The binder covers a helical face of the RNA polymerase sigma-70 region 4 domain-containing protein from Hominibacterium faecale. Leucines and a tyrosine form a hydrophobic patch there, bordered by polar side chains, many of them positively charged. All structures here are modelled, and the effects on binding are predicted from them rather than measured.

Target sequence: MTKERLEQLKYIERSLKSVQDDIKHLNRQIASSTGRTFTDVTKGSMPAHPYIERHYEIQGIDMSHYDRLCIKLREKEAELQKKLLELENWLEGIEDEKLYLIFRLRYRDGMTTKQIGDELGYTQSAISRKINDYMRNG

Starting design, a 78-residue minibinder: DKETERAVRKALEKLRELLEEIKKNRGNLEYMNYLLSQAVQIFIKFLAENPDAPSRDVDRALDIIDEMIEIASEAENQ

Here is the predicted structure of the unmutated complex.
Amino acid sequence: MTKERLEQLKYIERSLKSVQDDIKHLNRQIASSTGRTFTDVTKGSMPAHPYIERHYEIQGIDMSHYDRLCIKLREKEAELQKKLLELENWLEGIEDEKLYLIFRLRYRDGMTTKQIGDELGYTQSAISRKINDYMRNG
Amino acid sequence: DKETERAVRKALEKLRELLEEIKKNRGNLEYMNYLLSQAVQIFIKFLAENPDAPSRDVDRALDIIDEMIEIASEAENQ
Repeated sequence: MTKERLEQLKYIERSLKSVQDDIKHLNRQIASSTGRTFTDVTKGSMPAHPYIERHYEIQGIDMSHYDRLCIKLREKEAELQKKLLELENWLEGIEDEKLYLIFRLRYRDGMTTKQIGDELGYTQSAISRKINDYMRNG
Repeated sequence: DKETERAVRKALEKLRELLEEIKKNRGNLEYMNYLLSQAVQIFIKFLAENPDAPSRDVDRALDIIDEMIEIASEAENQ
């Protein structure tokens, strides 16, 4: 693991939560749409009789567009879950308990070095030095 | 239907603006995720409010969102 890779993985948990919230919103919209009337315009209905046309209009919304978006969001979710697992596996390899907490707060939780210092009783520069010293020795 | 045509035009304009904004902000993953979430919310609302929108126009909106997802994923791998 390099510091450059850690910076890429920073905020990955926030990104994952954002995508999961979007999937949740999409699923609620799909659920609320199940009773809606749907017109089958793809068949090019030129009805010889008005009753036939009205019958097609009572079918539901074309769900293929919702499905297409859902597939893309689930693919994004899976990608982010894999990246979060990479970060978590690396963090679990940090033997020093204080360094583990500093790296978790910095890279998993997305806190600034100032916020971490305020939380743990160190200066911002002390937190930055601890991070840089650990990465240099690895 | 002029109301639907106006709604389609407005939705596509907003999505294109978000696409351009995400392109300008490849170094800011948190903001990129915000922009993508806004695009998803706009699309969901548009589709719910305009069930008769032509499939071609809905596909164009999804293509914009697909591009935004790809840009975000590419930035995360850089």

Residues belong to the binder unless marked as the target's. From helix 2, V40, F43, I44 and L47 cover target L73, L69, L26 and Y66, respectively. From helix 3, L62 lies against target H65, R68 and L69, while D59, D63 and D66 form salt bridges with target R68. Each variant is built on the best design so far and compared with it.

## Variant 1: positions 48, 72, 76

Under A48->Q + A72->Q + E76->G, the interface is predicted to weaken. Q48 remains marginal and Q72 settles against target K76, but G76 gives up salt bridges to target K76 and K83 for a backbone hydrogen bond to target R5. Glycine also tends to destabilize helices, which may contribute.

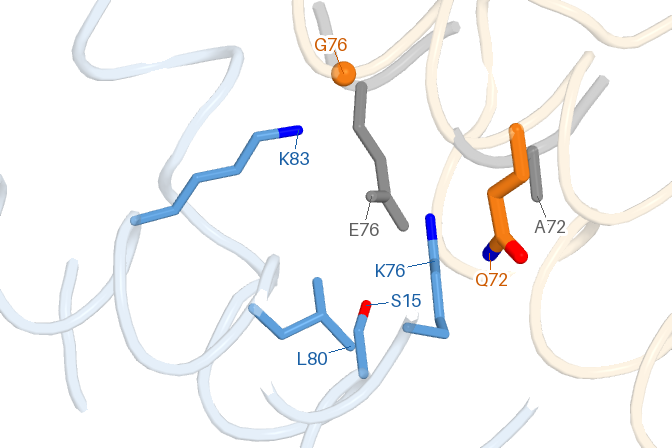
E76->G and A72->Q near target K76 and K83, with old side chains gray, new ones orange and target residues blue. Only one of the repeated predictions is pictured each time, with dashes for its possible hydrogen bonds; the text goes by what most predictions agree on, which may be fewer bonds.

## Variant 2: positions 30, 48, 59

The E30->D + A48->K + D59->S variant looks, in the model, like neither a better nor a worse binder. D30 preserves the salt bridge to target R14, and K48 only grazes the surface. S59 loses the bonds to target H65 and R68, suggesting that this acid is dispensable.

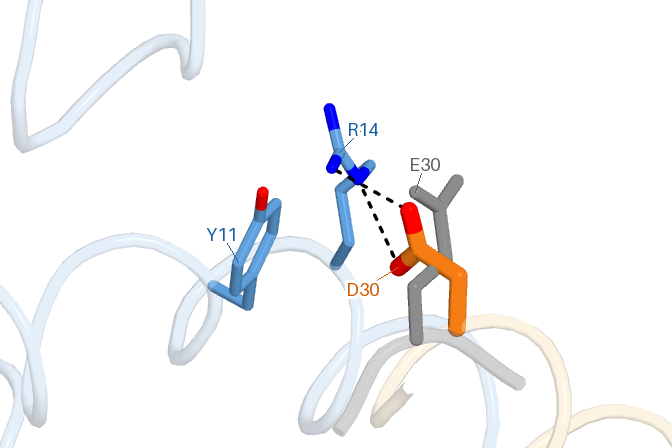
E30->D beside target Y11 and R14.

## Variant 3: positions 40, 63, 66

When V40->L + D63->Y + D66->N is introduced, predicted binding declines sharply. No reliable placement emerges, so the new contacts are unknown. The swaps remove two acidic partners of target R68 and enlarge the valine fitted against target D22 and L73; either could be costly.

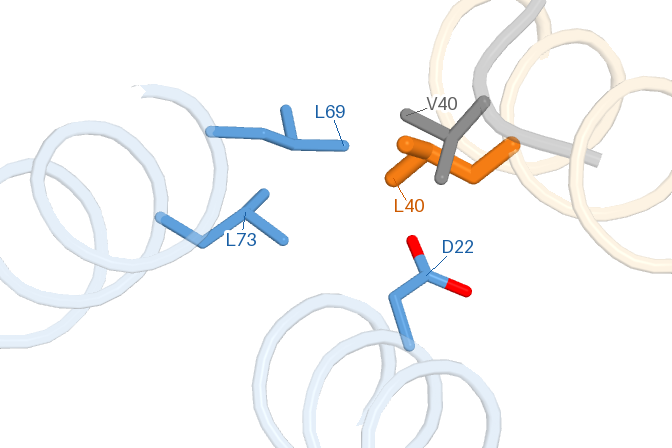
V40->L near target D22, L69 and L73.

## Variant 4: positions 47, 63, 69

L47->P + D63->F + I69->M hurts predicted binding. P47 still reaches target Y66 and adds target I61, while M69 rests on target K72 and L73. However, F63 forfeits the salt bridge to target R68, and proline lacks the backbone NH that a helix needs. These costs plausibly outweigh the extra packing.

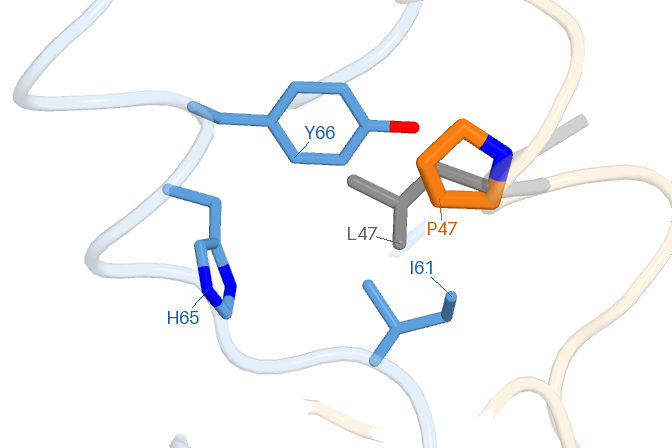
L47->P near target I61, H65 and Y66.

## Variant 5: positions 37, 62, 63

Here S37->L + L62->W + D63->V greatly lowers predicted binding, and the binder cannot be placed with confidence. Leucine cannot make the hydrogen bond from S37 to target D22, nor valine the salt bridge from D63 to target R68. Tryptophan may also overfill the space against target H65, R68 and L69.

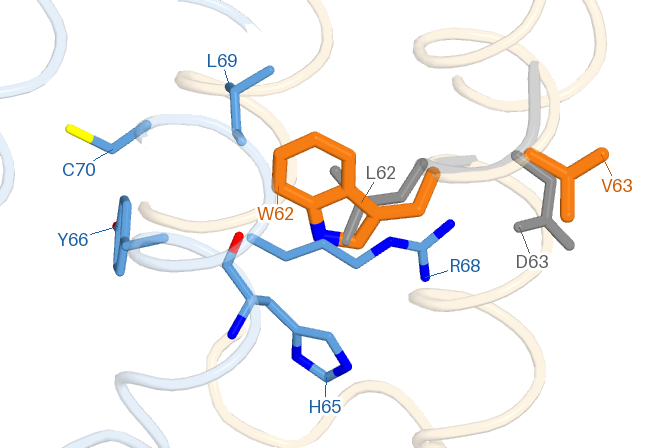
L62->W and D63->V, laid onto the earlier design's pose, near target H65, R68 and L69.

## Variant 6: positions 40, 65, 66

In silico, the affinity of V40->T + I65->L + D66->K falls far below that of the best design so far. The binding arrangement is uncertain. I65 only brushed target L69, so likelier causes are a hydroxyl introduced beside target L73 and a positive charge facing target R68 and K72.

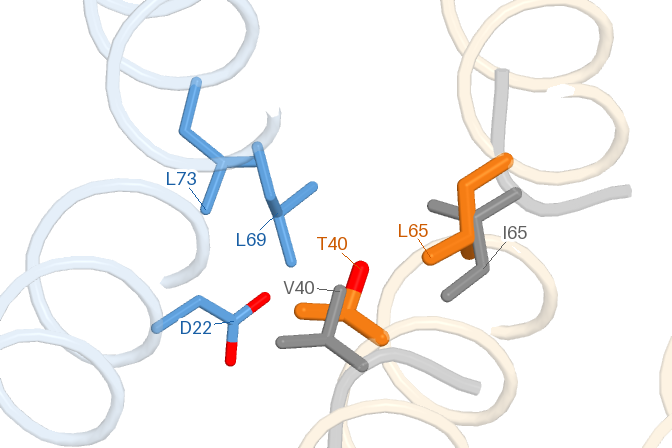
V40->T and I65->L near target D22, L69 and L73.

## Variant 7: positions 66, 72, 78

Under D66->E + A72->S + Q78->E, the interface is predicted to strengthen. E66 retains the salt bridge to target R68 and the packing on target K72. S72 stays peripheral, E78 loses a backbone hydrogen bond to target Q8, and Q41 now meets target H25. Glutamate's reach, its better helix propensity or the added negative charge might help, though the contacts reveal no clear cause. All three swaps carry forward.

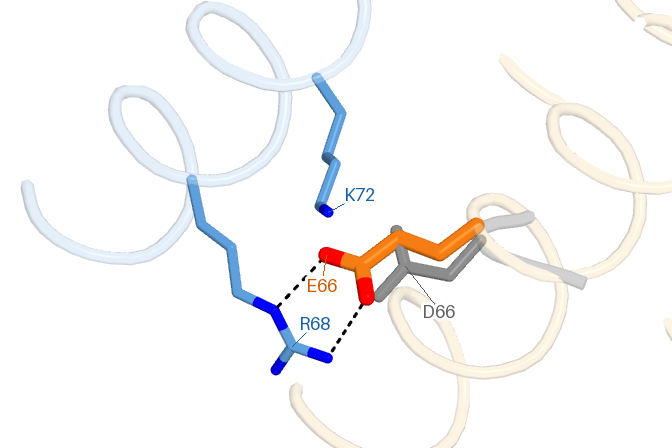
D66->E beside target R68 and K72.

## Variant 8: positions 29, 43, 77

The L29->N + F43->L + N77->L variant looks, by prediction, about equal to the best design so far. L43 covers target L69 as phenylalanine did. N29 leaves target Y11 and L77 drops the hydrogen bond to target K83, so these outer contacts appear expendable, although new contacts from N33 and L36 to target K76 may compensate.

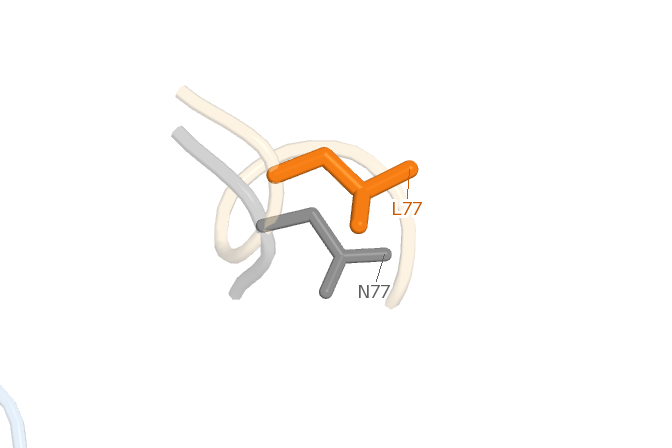
N77->L, with the old binder laid onto the new pose and no target residue close enough to draw.

## Variant 9: positions 33, 44, 77

When N33->Y + I44->S + N77->Y is introduced, modelled binding declines. Y33 trades a hydrogen bond to target S15 for one to target K76 and packs more widely, while Y77 loses its bond to target K83. S44 hydrogen-bonds to target H25 and Q29 but abandons target L26. Polar bonds may be poor substitutes for that hydrophobic contact.

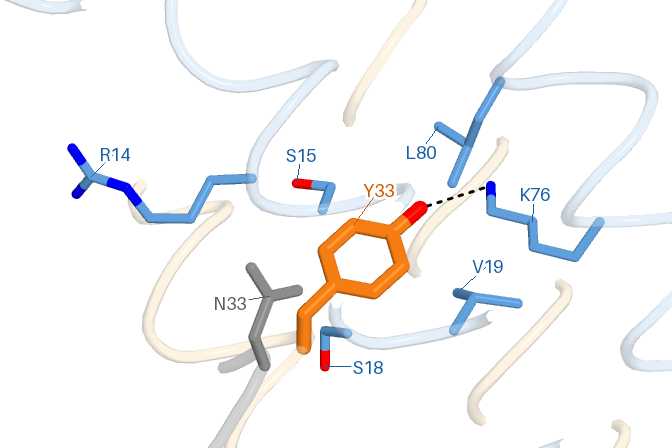
N33->Y among target S15, V19, K76 and L80.

## Variant 10: positions 29, 65, 77

L29->I + I65->V + N77->V neither helps nor hurts predicted binding. I29 stays on target Y11, V65 remains at the fringe of target L69, and V77 leans on target K83 instead of hydrogen-bonding to it. Nearby, E76 loses a salt bridge to target K83 as E70 gains one to target K72, perhaps an even trade.

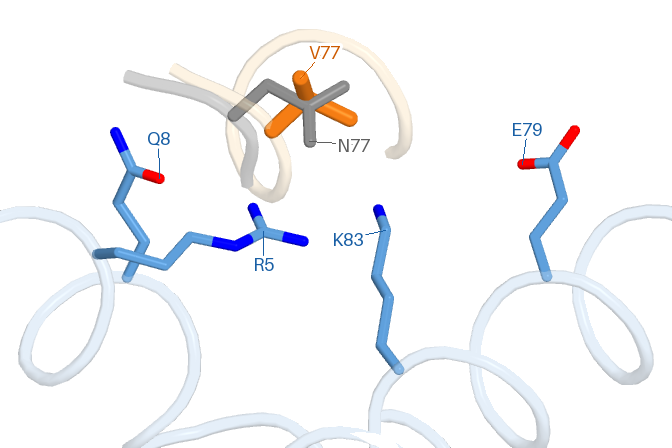
N77->V near target E79 and K83.

## Variant 11: positions 30, 41, 58

Here E30->D + Q41->M + V58->P keeps predicted binding steady. Each replacement inherits a contact: D30 with target R14, M41 with target H25 and P58 with target H65. Proline is probably tolerated because it sits near the start of helix 3, where its missing NH matters less.

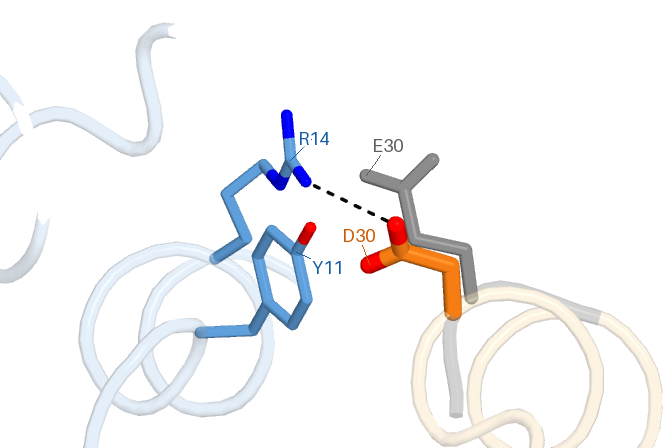
E30->D next to target Y11 and R14.

## Variant 12: positions 44, 59, 76

In silico, the affinity of I44->V + D59->I + E76->I declines. The shorter V44 no longer reaches target L26, and L62 slips off target L69. I59 and I76 exchange salt bridges for packing, on target H65 and on target L80 and K83, respectively. Thinner hydrophobic coverage and lost charge could both matter.

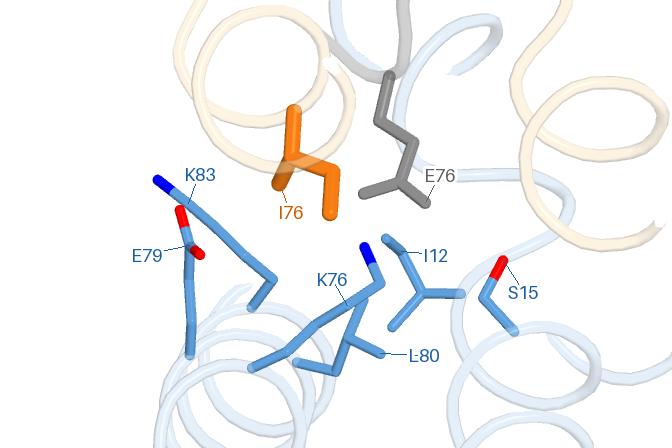
E76->I near target K76, L80 and K83.

## Variant 13: positions 41, 48, 62

Under Q41->L + A48->V + L62->F, the interface is expected to weaken. L41 keeps contact with target H25 and V48 stays marginal, but F62 loses target H65. Both D63 and E66 also lose their salt bridges to target R68, although E66 gains one to target K72. The ring may disturb the arginine's position.

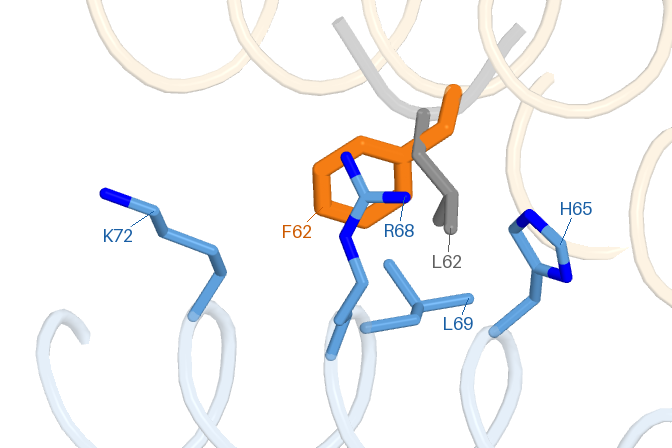
L62->F among target H65, R68, L69 and K72.

## Variant 14: positions 47, 62, 76

The L47->F + L62->E + E76->T variant looks like a worse binder in the model. F47 stays on target Y66, while T76 loses the salt bridges to target K76 and K83. E62 pairs with target R68, but D63 and E66 cease to. The new acid may merely displace existing partners while putting charge against target L69.

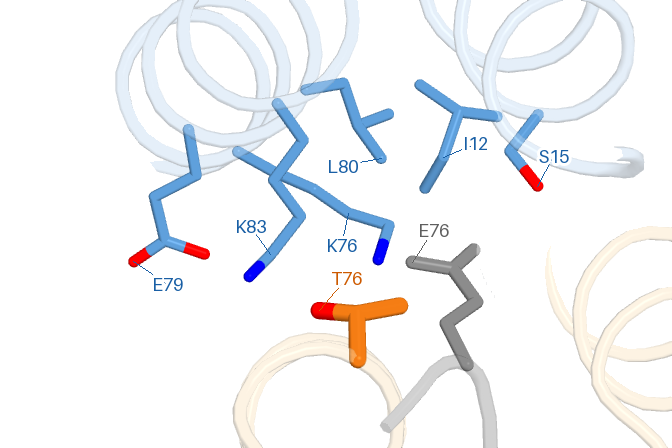
E76->T near target K76, L80 and K83.

## Variant 15: positions 66, 77, 78

When E66->I + N77->Y + E78->L is introduced, computed binding declines. I66 still lies against target K72 but cannot pair with target R68. Y77 loses the hydrogen bond to target K83, and L78 only skims target Q8. Removing two acids from a binder facing so much positive charge is a plausible cause.

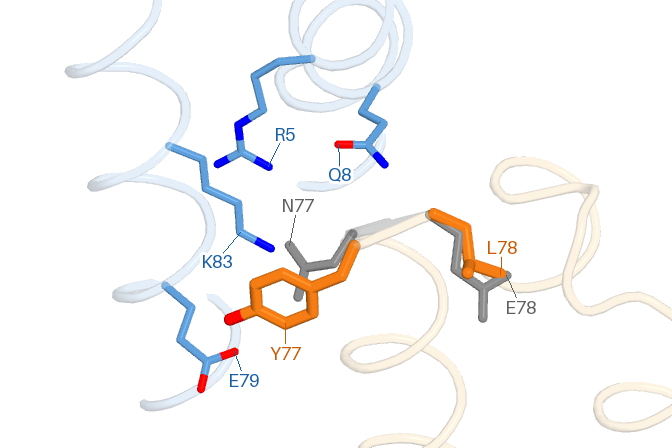
N77->Y and E78->L near target Q8 and K83.

## Variant 16: positions 41, 44, 66

Q41->Y + I44->M + E66->W hurts predicted binding. Y41 loses target H25, whereas M44 preserves the isoleucine's packing. W66 spreads over target R68, L69 and K72, but the salt bridges from positions 63 and 66 to target R68 both disappear. Broader packing seems unable to replace them.

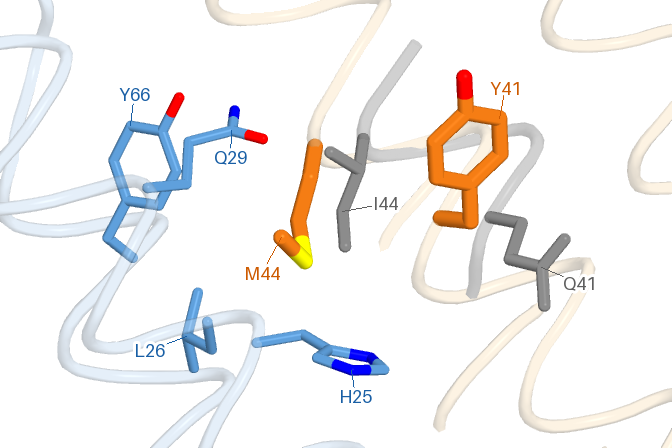
I44->M and Q41->Y near target H25, L26, Q29 and Y66.

## Variant 17: positions 47, 59, 76

Here L47->N + D59->N + E76->L keeps predicted binding steady. N47 both touches and hydrogen-bonds to target Y66, and N59 holds target R68 through a hydrogen bond. L76 replaces its salt bridges with packing on target I12, E79 and K83, and removes a like-charge encounter with target E79. Position 76 therefore seems not to require an acid.

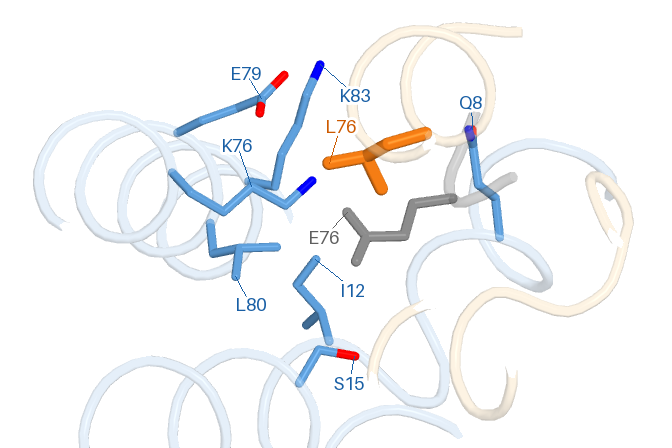
E76->L near target I12, E79 and K83.

## Variant 18: positions 30, 59, 78

In silico, the affinity of E30->A + D59->E + E78->K declines. A30 loses the salt bridge to target R14, and E59, though still acidic, hardly engages target H65 or R68. K78 reverses a charge while remaining peripheral. Since serine at 59 was tolerated with similarly little contact, the other two swaps are likelier causes.

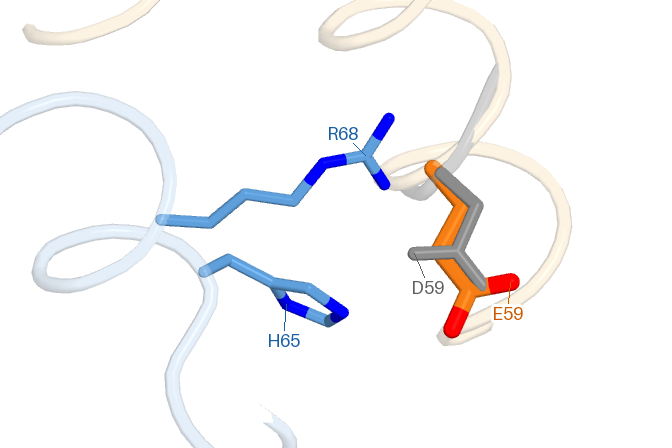
D59->E beside target H65 and R68.

## Variant 19: positions 36, 44, 70

Under L36->Q + I44->L + E70->D, the interface is predicted to strengthen. L44 keeps target H25, L26 and Q29 and extends to target Y66 and L69, probably because leucine branches farther from the backbone than isoleucine. D70 forms a salt bridge with target K72 where E70 had no lasting contact. Q36 only brushes target V19 and K76, and Q41 leaves target H25. The packing and the salt bridge may both contribute, and all three swaps are kept.

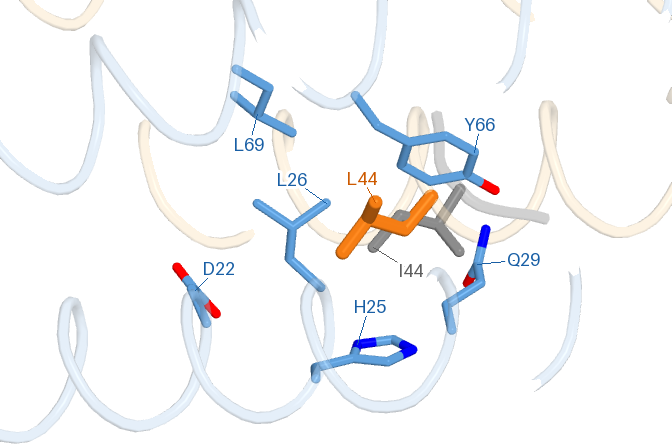
I44->L among target H25, L26, Q29, Y66 and L69.

## What this target wants

The best design overall is variant 19, which differs from the start by L36->Q + I44->L + D66->E + E70->D + A72->S + Q78->E. Its interface is confidently modelled, and it is predicted to bind better than the starting design.

Final design: DKETERAVRKALEKLRELLEEIKKNRGNLEYMNYLQSQAVQIFLKFLAENPDAPSRDVDRALDIIEEMIDISSEAENE

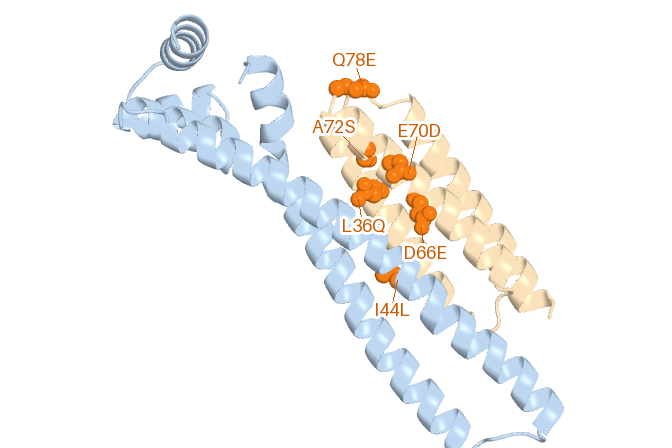
The final complex, with the target pale blue, the binder pale orange and side chains that differ from the start as orange spheres.

Every swap came with two others, so preferences at single positions are inferences. The predictions favor a closely fitted hydrophobic center: valine at 40, phenylalanine or leucine at 43, and leucine at 44 and 62, together covering target L26, Y66, L69 and L73. Around it they favor acids, with D63 and E66 at target R68, D70 at target K72, and either acid at 30 for target R14. S37 keeps its hydrogen bond to target D22. Positions 29, 47, 59, 76 and 77 accept some changes of chemistry, though not necessarily any.

The predictions argue against shrinking position 44, placing a ring or a charge at 62, replacing V40 with leucine or threonine, and above all removing the acid at 63 or 66, since every variant that does so is expected to bind worse.